# Substitutions in a minibinder against a bacterial molybdenum-pterin-binding protein

Target, molybdenum-pterin-binding protein: MGKTARHGATATPGQGQRGLEPAQLSALEQAFRDWVAASRRQADRLSRQRLWLIFLLLRSTGARLGEVLALDPGRDLDLEPTRTLVRFRSNGGDREVPLPADVAEELRVALADPALLGSLGDDLSRLFDMDQGHVRRKFYERALEAGIPRELASPSVLRRSLARKLVRQDVPLPVVQRMLGQSSANLTAAFCDYSEDEAGLIVEEYLRREERRKTSARNRFAGQITRVLRGPVVSEIELTSLGGFKVYSVVTLDSVERLGIRPGVLATADIKAPWVQVTAGADEPVCTAANRYPGVVRRVLAHADEPVAAEVVAELADGTRMAAVITAESARRLGLKEGAPVWVSFGAFSVILNFG

Starting binder: GKKKEKLSLKEQEKKDNLELLGILYEAYIEQTKQAEKNIKVLKMKKPSKQIKELIENYKKIIEYLKIAFQGSKKFLL

Modelled complex:
């Protein structure tokens, strides 16, 4: 029996691309940057900058073009250091979408630019108020400059491209649906074939997973062992999490043999909160920690009864919540507040693997 | 200015929705396969109350994924 799957010669839907590959997205981004930089007049530069911001919002949120063009920065953007998000309104209900740190910074810089504000008549509500056809045409032109096929050269491709990225990062389907504005009414309709009690249990299980990601003092990555590098005394174990993160643990050779550690085995990687370090800012730390992940602070918890220690909860790209227990002084010194960009790091020797 | 449109807005939206639905279907299939692999591994371990509960949880996750995808299908189509 041959290994080649059979395909219909003339009726194979899905042969075409549904979204952009990472290299195509990078080329499109560069085409927009080059286009803005090539402007010779301030009026042209400012107009192109507005389109650049529209592109960044489309790429990072997966919103429909009409949703972005309807944004009012003063009402719909929250760019405080502790809270960086955009609010979209829809018939299915409003949604808040977090903004990546680099996108939030670009928006912050633009909103503080006197030349841009002046070009809008000091009316920020006009920042995204552009003709849809104009935006589609300028997008199309940049897409062709980036070598993107005509059939993918519309802004709607960015929504599909984000969806593909999240799926490839193993983001749970319901989380992808929520980010794209498929409302809770959509999930409620999906439950109409089940009793209310059964639907409630399924929703509670999903919410329990979300709760662990948001509020846990225990840090856990569930995944599969993908690599074992054997040394003379210890072995380095690579676990690939459900969210696509690589987690490195170092264990003894005895543990490898006793626990049956090998590629393909399912495991959890647990890290105690005091062993997690938090580095402020967007720059990856240069340090000995084998595990380093960018994140955003979601909560800083300090109790009056515990004046020495604080708990910082950071959210990673896939929604995973990590807790660090640090000194209260460190939290204040670093200005750690909700919305702040951080890196979460921990050593491979601090990771405990569990197989049951 | 006046736009030149080949498809009506409704037809364009349906085409975009079908493409998005295809991406969500891929997520549904892949995440279901991962949960099924987890169940297979758990069934090879020594039986215990905790192992049985984990298996049942993954079965419920598989059912939830089915419900979530069917919801997207109804919403987008």
């Amino acid at each position: 029996m041959g290994k080649t799957a059979r395909h219909g010669a003339t009726a194979t839907p899905g042969q075409g691309q549904r979204g952009l590959e990472p290299a195509q997205l990078s080329a499109l981004e560069q085409a927009f940057r080059d286009w803005v930089a090539a402007s010779r007049r301030q009026a042209d530069r400012l107009s192109r900058q507005r389109l650049w911001l529209i592109f960044l919002l489309l790429r990072s949120t997966g919103a429909r073009l009409g949703e972005v063009l309807a944004l009012d920065p003063g009402r719909d953007l929250d760019l405080e250091p502790t809270r960086t998000l955009v609010r979209f309104r829809s018939n299915g209900g409003d949604r808040e979408v977090p903004l990546p740190a680099d996108v939030a910074e670009e928006l912050r810089v633009a909103l503080a630019d006197p030349a841009l504000l002046g070009s809008l008549g000091d009316d920020l509500s006009r920042l995204f108020d552009m003709d849809q056809g104009h935006v589609r045409r300028k997008f199309y032109e940049r897409a062709l400059e980036a070598g993107i096929p005509r059939e993918l050269a519309s802004p709607s491709v960015l929504r599909r491209s984000l969806a593909r990225k999240l799926v490839r990062q193993d983001v749970p389907l319901p989380v992808v649906q929520r980010m794209l504005g498929q409302s809770s009414a959509n999930l409620t309709a999906a439950f109409c074939d089940y009793s209310e009690d059964e639907a409630g249990l399924i929703v509670e299980e999903y919410l329990r997973r979300e709760e662990r990601r948001k509020t846990s003092a225990r840090n856990r990555f569930a995944g599969q062992i993908t690599r074992v590098l054997r040394g003379p005394v210890v072995s380095e174990i690579e676990l690939t999490s459900l969210g696509g993160f690589k987690v490195y643990s170092v264990v003894t050779l005895d543990s490898v043999e006793r626990l049956g550690i090998r590629p393909g085995v399912l495991a959890t990687a647990d890290i105690k909160a005091p062993w997690v370090q938090v580095t402020a800012g967007a720059d990856e730390p240069v340090c000995t920690a084998a595990n380093r992940y960018p994140g955003v602070v979601r909560r800083v918890l300090a109790h009056a009864d515990e004046p020495v220690a604080a708990e910082v909860v950071a959210e990673l790209a896939d929604g995973t919540r990590m807790a660090a227990v640090i000194t209260a002084e460190s939290a204040r010194r670093l200005g750690l507040k909700e919305g702040a960009p951080v890196w979460v790091s921990f050593g491979a020797f601090s990771v405990i693997l569990n197989f049951g | 200015g006046k736009k030149k449109e080949k498809l009506s807005l409704k037809e364009q939206e349906k085409k975009d929705n079908l493409e998005l639905l295809g991406i969500l279907y891929e997520a549904y299939i892949e995440q279901t396969k991962q949960a099924e692999k987890n169940i297979k591994v758990l069934k090879m371990k020594k039986p215990s109350k905790q192992i049985k509960e984990l298996i049942e949880n993954y079965k419920k996750i598989i059912e939830y994924l089915k419900i979530a995808f069917q919801g997207s299908k109804k919403f987008l189509l």

Every structure and every effect on binding described here comes from computation, not experiment.

## 1. Q31N and N38H

Together, Q31N and N38H are predicted to make the design bind worse. Binder Q31 hydrogen-bonds to the backbone of target V171 and L173 and rests against P172, while binder N38 has no stable partner. The shorter asparagine may not reach that backbone, but the mutant cannot be placed reliably, and neither substitution is tested alone. The starting binder remains the template, the design that receives the next substitution.

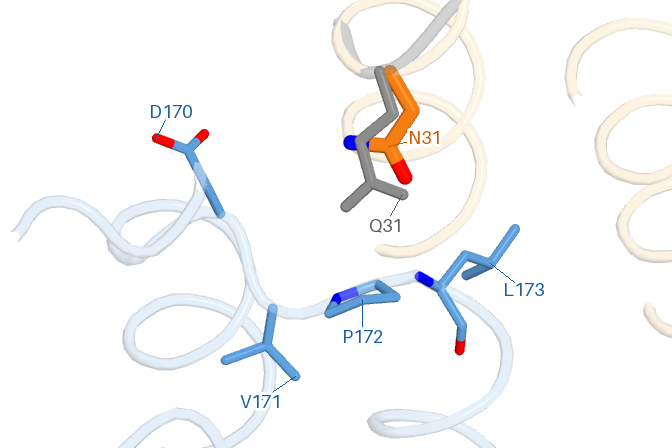
Q31N overlaid on the earlier pose near target V171, P172 and L173, with the old side chain gray, the new one orange and target residues blue. These views use one predicted model apiece and draw its polar contacts as dashes; only those that persist from model to model count as bonds in the text.

## 2. K45F

In silico, K45F should raise affinity. The lysine, in a binder loop, makes no lasting contact, whereas phenylalanine lies against target A282, P294, G295, P341, V342 and W343. This largely nonpolar patch probably suits a flat, hydrophobic ring. The binder also shifts, bringing its N38 and L42 to target A317 and taking its I67 off target A190. K45F joins the template.

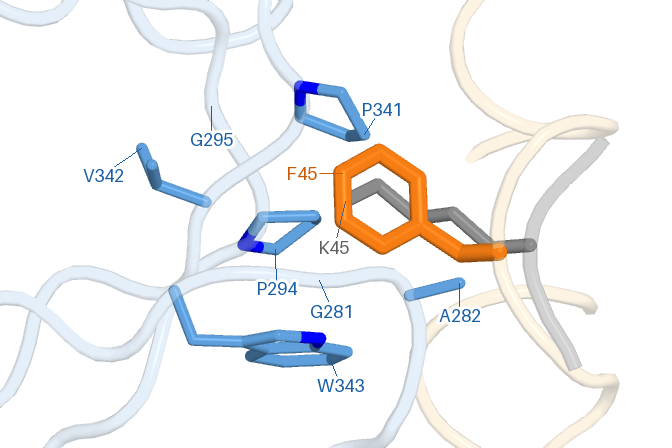
K45F among target A282, P294, P341 and W343, with the old binder overlaid on the new pose.

## 3. F45Y

F45Y is predicted to leave binding about unchanged. Tyrosine keeps most of the ring's packing and hydrogen-bonds to the backbone of target G295, but binder L42, K46 and Y58 each lose a contact. These changes may cancel out. The template keeps F45.

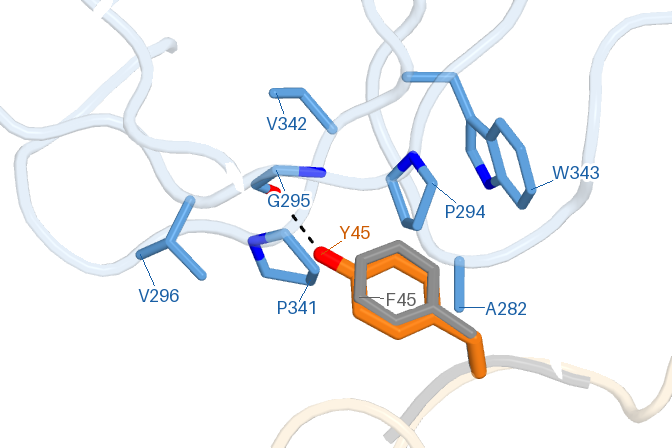
F45Y beside target P294, G295 and W343.

## 4. A27M

A27M is a large computed step back from the template. Binder A27, in the first helix, touches target V167, and methionine also reaches L173 and V176. Extra contacts need not help: a long side chain may crowd a spot where the helix lies close to the target.

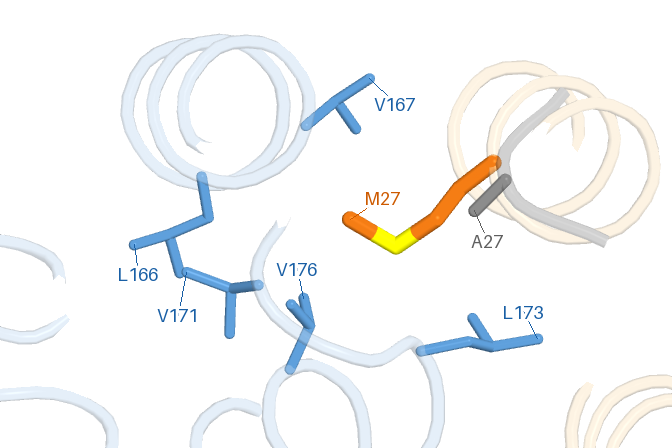
A27M facing target V167, L173 and V176.

## 5. Y58V

Relative to the template, Y58V gives weaker predicted binding. From the binder's second helix, Y58 leans on target A317 and hydrogen-bonds to the backbone of A317 and D318. Valine makes no stable contact. The cost may reflect that uncompensated loss, or the poor fit of a β-branched residue in a helix.

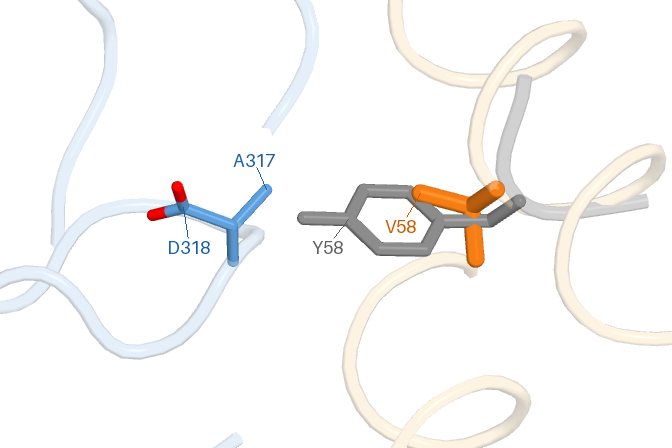
Y58V opposite target A317 and D318.

## 6. F45L

With F45L, the modelled interaction is strongly disfavoured. Leucine still touches target A282 and W343 but gives up P294, G295, P341 and V342. Hydrophobicity alone seems insufficient here, since the broad ring of phenylalanine or tyrosine covers surface that leucine misses.

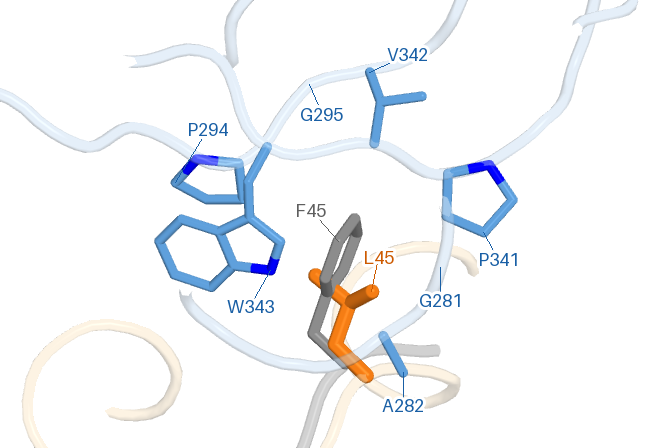
F45L near target A282, P294 and W343.

## 7. I23W

I23W is expected to make the design bind far worse. Binder I23, in the first helix, nestles among target R18, R160, A163 and R164, where the arginine stems can offer nonpolar surface. Tryptophan is plausibly too bulky, although the mutant yields no trustworthy placement from which to confirm this.

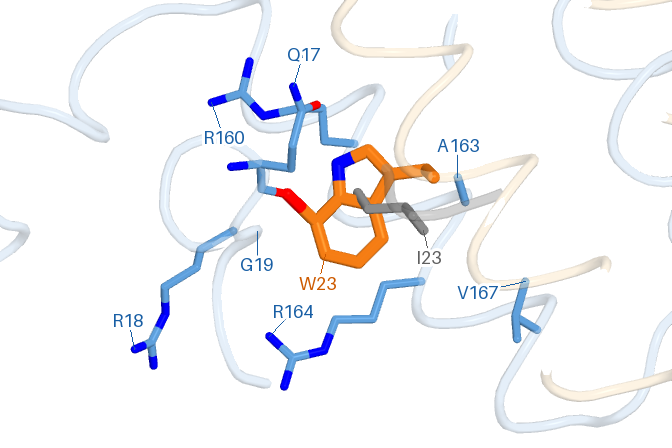
I23W among target R18, R160, A163 and R164.

## 8. Y25F and F45K

By computation, Y25F with F45K should lower affinity. Binder position 25 stays out of regular contact with either side chain. Lysine at 45 reaches only target P294, and its neighbours M44 and K46 lose their hold on target P341 and A282. Removing the ring is the likelier cause, given the effect of K45F alone.

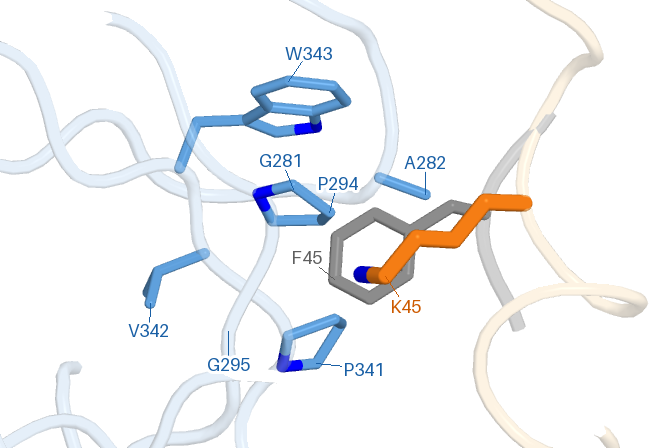
F45K beside target A282, P294 and P341.

## 9. L24N and M44L

L24N and M44L, both in the first helix, are together predicted to weaken binding. Asparagine keeps leucine's contact with target L173 and adds a hydrogen bond to target Q182. Binder M44 sits against target P341, whereas L44 only grazes A282. Poorer nonpolar packing at either site could outweigh the new bond.

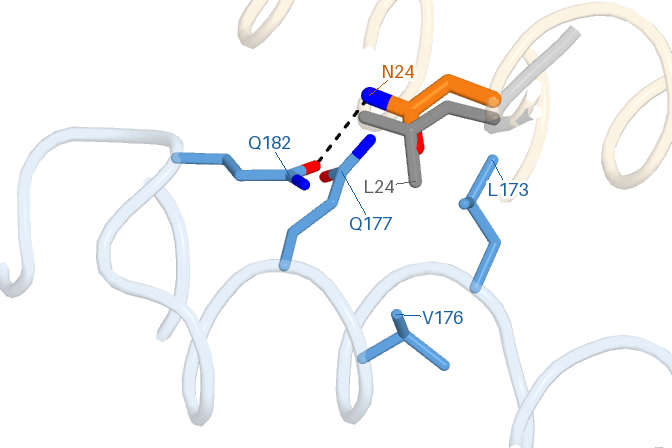
L24N near target L173 and Q182.

## 10. Y58Q and F75E

Y58Q with F75E is a computed improvement on the template. Glutamine surrenders the tyrosine's hydrogen bonds to the target backbone and just brushes A317. Near the end of the binder's second helix, glutamate keeps phenylalanine's contact with target Q182 but not G92.

These losses do not explain the gain. Glutamate may better suit its polar surroundings, but neither substitution can be credited alone. Both enter the template.

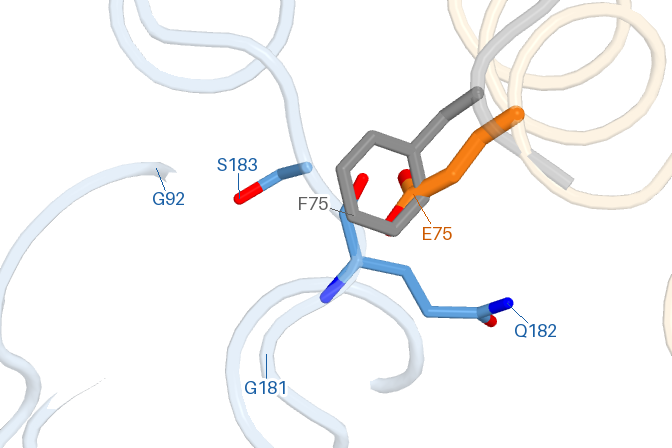
F75E near target G92, Q182 and S183.

## 11. E19P and E75S

Against the new template, E19P with E75S is modelled as the weaker binder. Proline still touches target R160 but cannot form the salt bridge that binder E19 makes with target R18. The bridge from binder D16 to target R160 also disappears, while serine at 75 only skims target Q182 and S183. Lost charge pairing, helix distortion and reduced packing could all contribute.

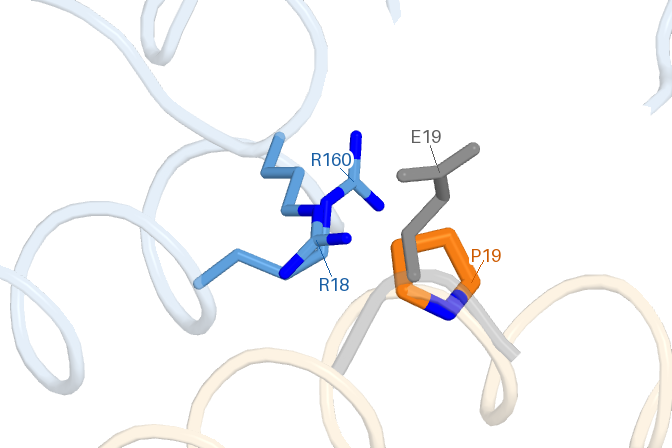
E19P beside target R18 and R160.

## 12. E26P

With E26P, binding is predicted to be heavily disfavoured. Neither residue holds a steady contact in this background, yet binder A68 loses its packing against target L173 and its backbone hydrogen bond to target Q177. Proline lacks the amide hydrogen that a helix needs, so it may bend the first helix and disturb the second.

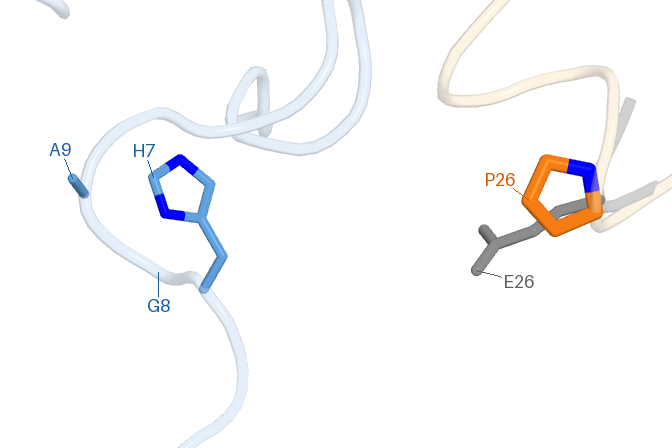
E26P near target H7, G8 and A9.

## 13. E30K

E30K is expected to make the design bind better. The glutamate, in the first helix, has only glancing contact with target A5 and H7. Lysine forms a salt bridge with target D170, so the gain probably comes from placing a complementary charge near that acid. E30K is carried into the template.

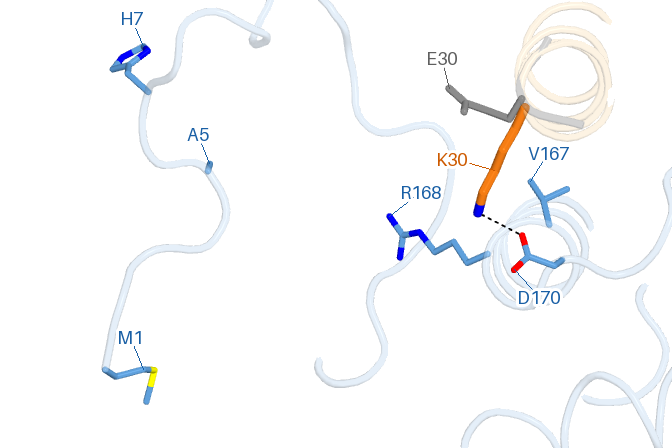
E30K with target A5, H7 and D170.

## 14. L24D and F45Q

In silico, L24D with F45Q should reduce affinity. Aspartate stays against target L173 and hydrogen-bonds to Q182. Glutamine touches target P294 and hydrogen-bonds to W343, but leaves A282, G295 and P341. The new polar bonds seem not to repay the loss of hydrophobic side chains, though each substitution's share is unknown.

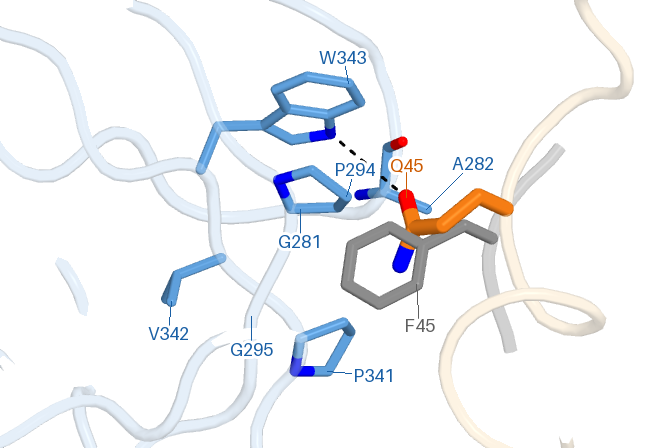
F45Q beside target P294 and W343.

## 15. S72H

S72H is predicted to weaken binding sharply. Like serine, histidine hydrogen-bonds from the second helix to target Q177 and Q182, and it also presses against both. Elsewhere, binder A68 and E75 lose packing, and binder E19 switches its salt bridge from target R18 to R160. The larger side chain may push the binder out of position.

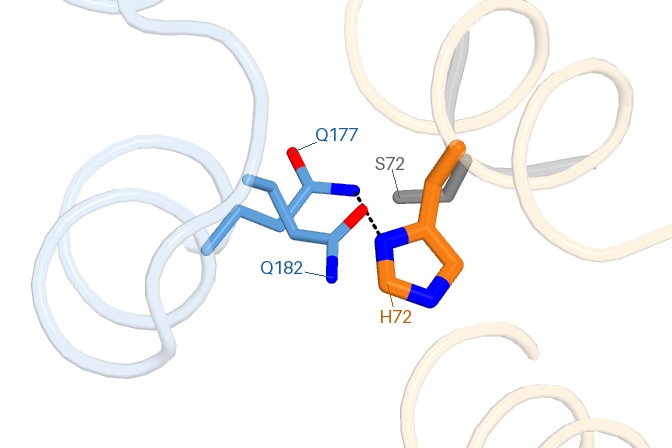
S72H against target Q177 and Q182.

## The final design and what the target wants

The best design is mutant 13, which carries E30K, K45F, Y58Q and F75E. Its interface is confidently modelled, and it is predicted to bind far better than the start.

Final binder: GKKKEKLSLKEQEKKDNLELLGILYEAYIKQTKQAEKNIKVLKMFKPSKQIKELIENQKKIIEYLKIAFQGSKKELL

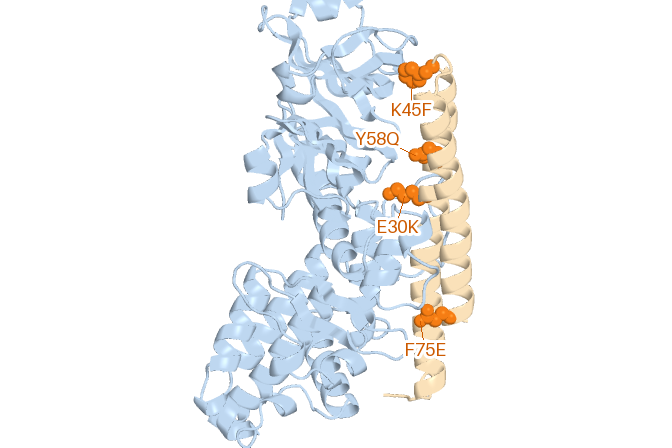
The final complex, with the target pale blue, the binder pale orange and side chains that differ from the start as orange spheres.

The predictions favour an aromatic ring, phenylalanine or tyrosine, at binder position 45, covering the target patch around P294 and W343. They also favour complementary charges: binder D16, E19 and K30 pair with target R160, R18 and D170, respectively. Binder E75 meets target R64 in the final model, though it is only shown to help alongside Q58.

Close to the target, the preferred binder side chains are modest in size: isoleucine at 23, alanine at 27 and serine at 72. Paired substitutions suggest, less firmly, keeping binder L24 and M44 for nonpolar packing and Q31 for hydrogen bonds to the target backbone. The predictions argue against extra bulk at 23, 27 or 72, proline within the first helix, and trading hydrophobic packing for an isolated hydrogen bond.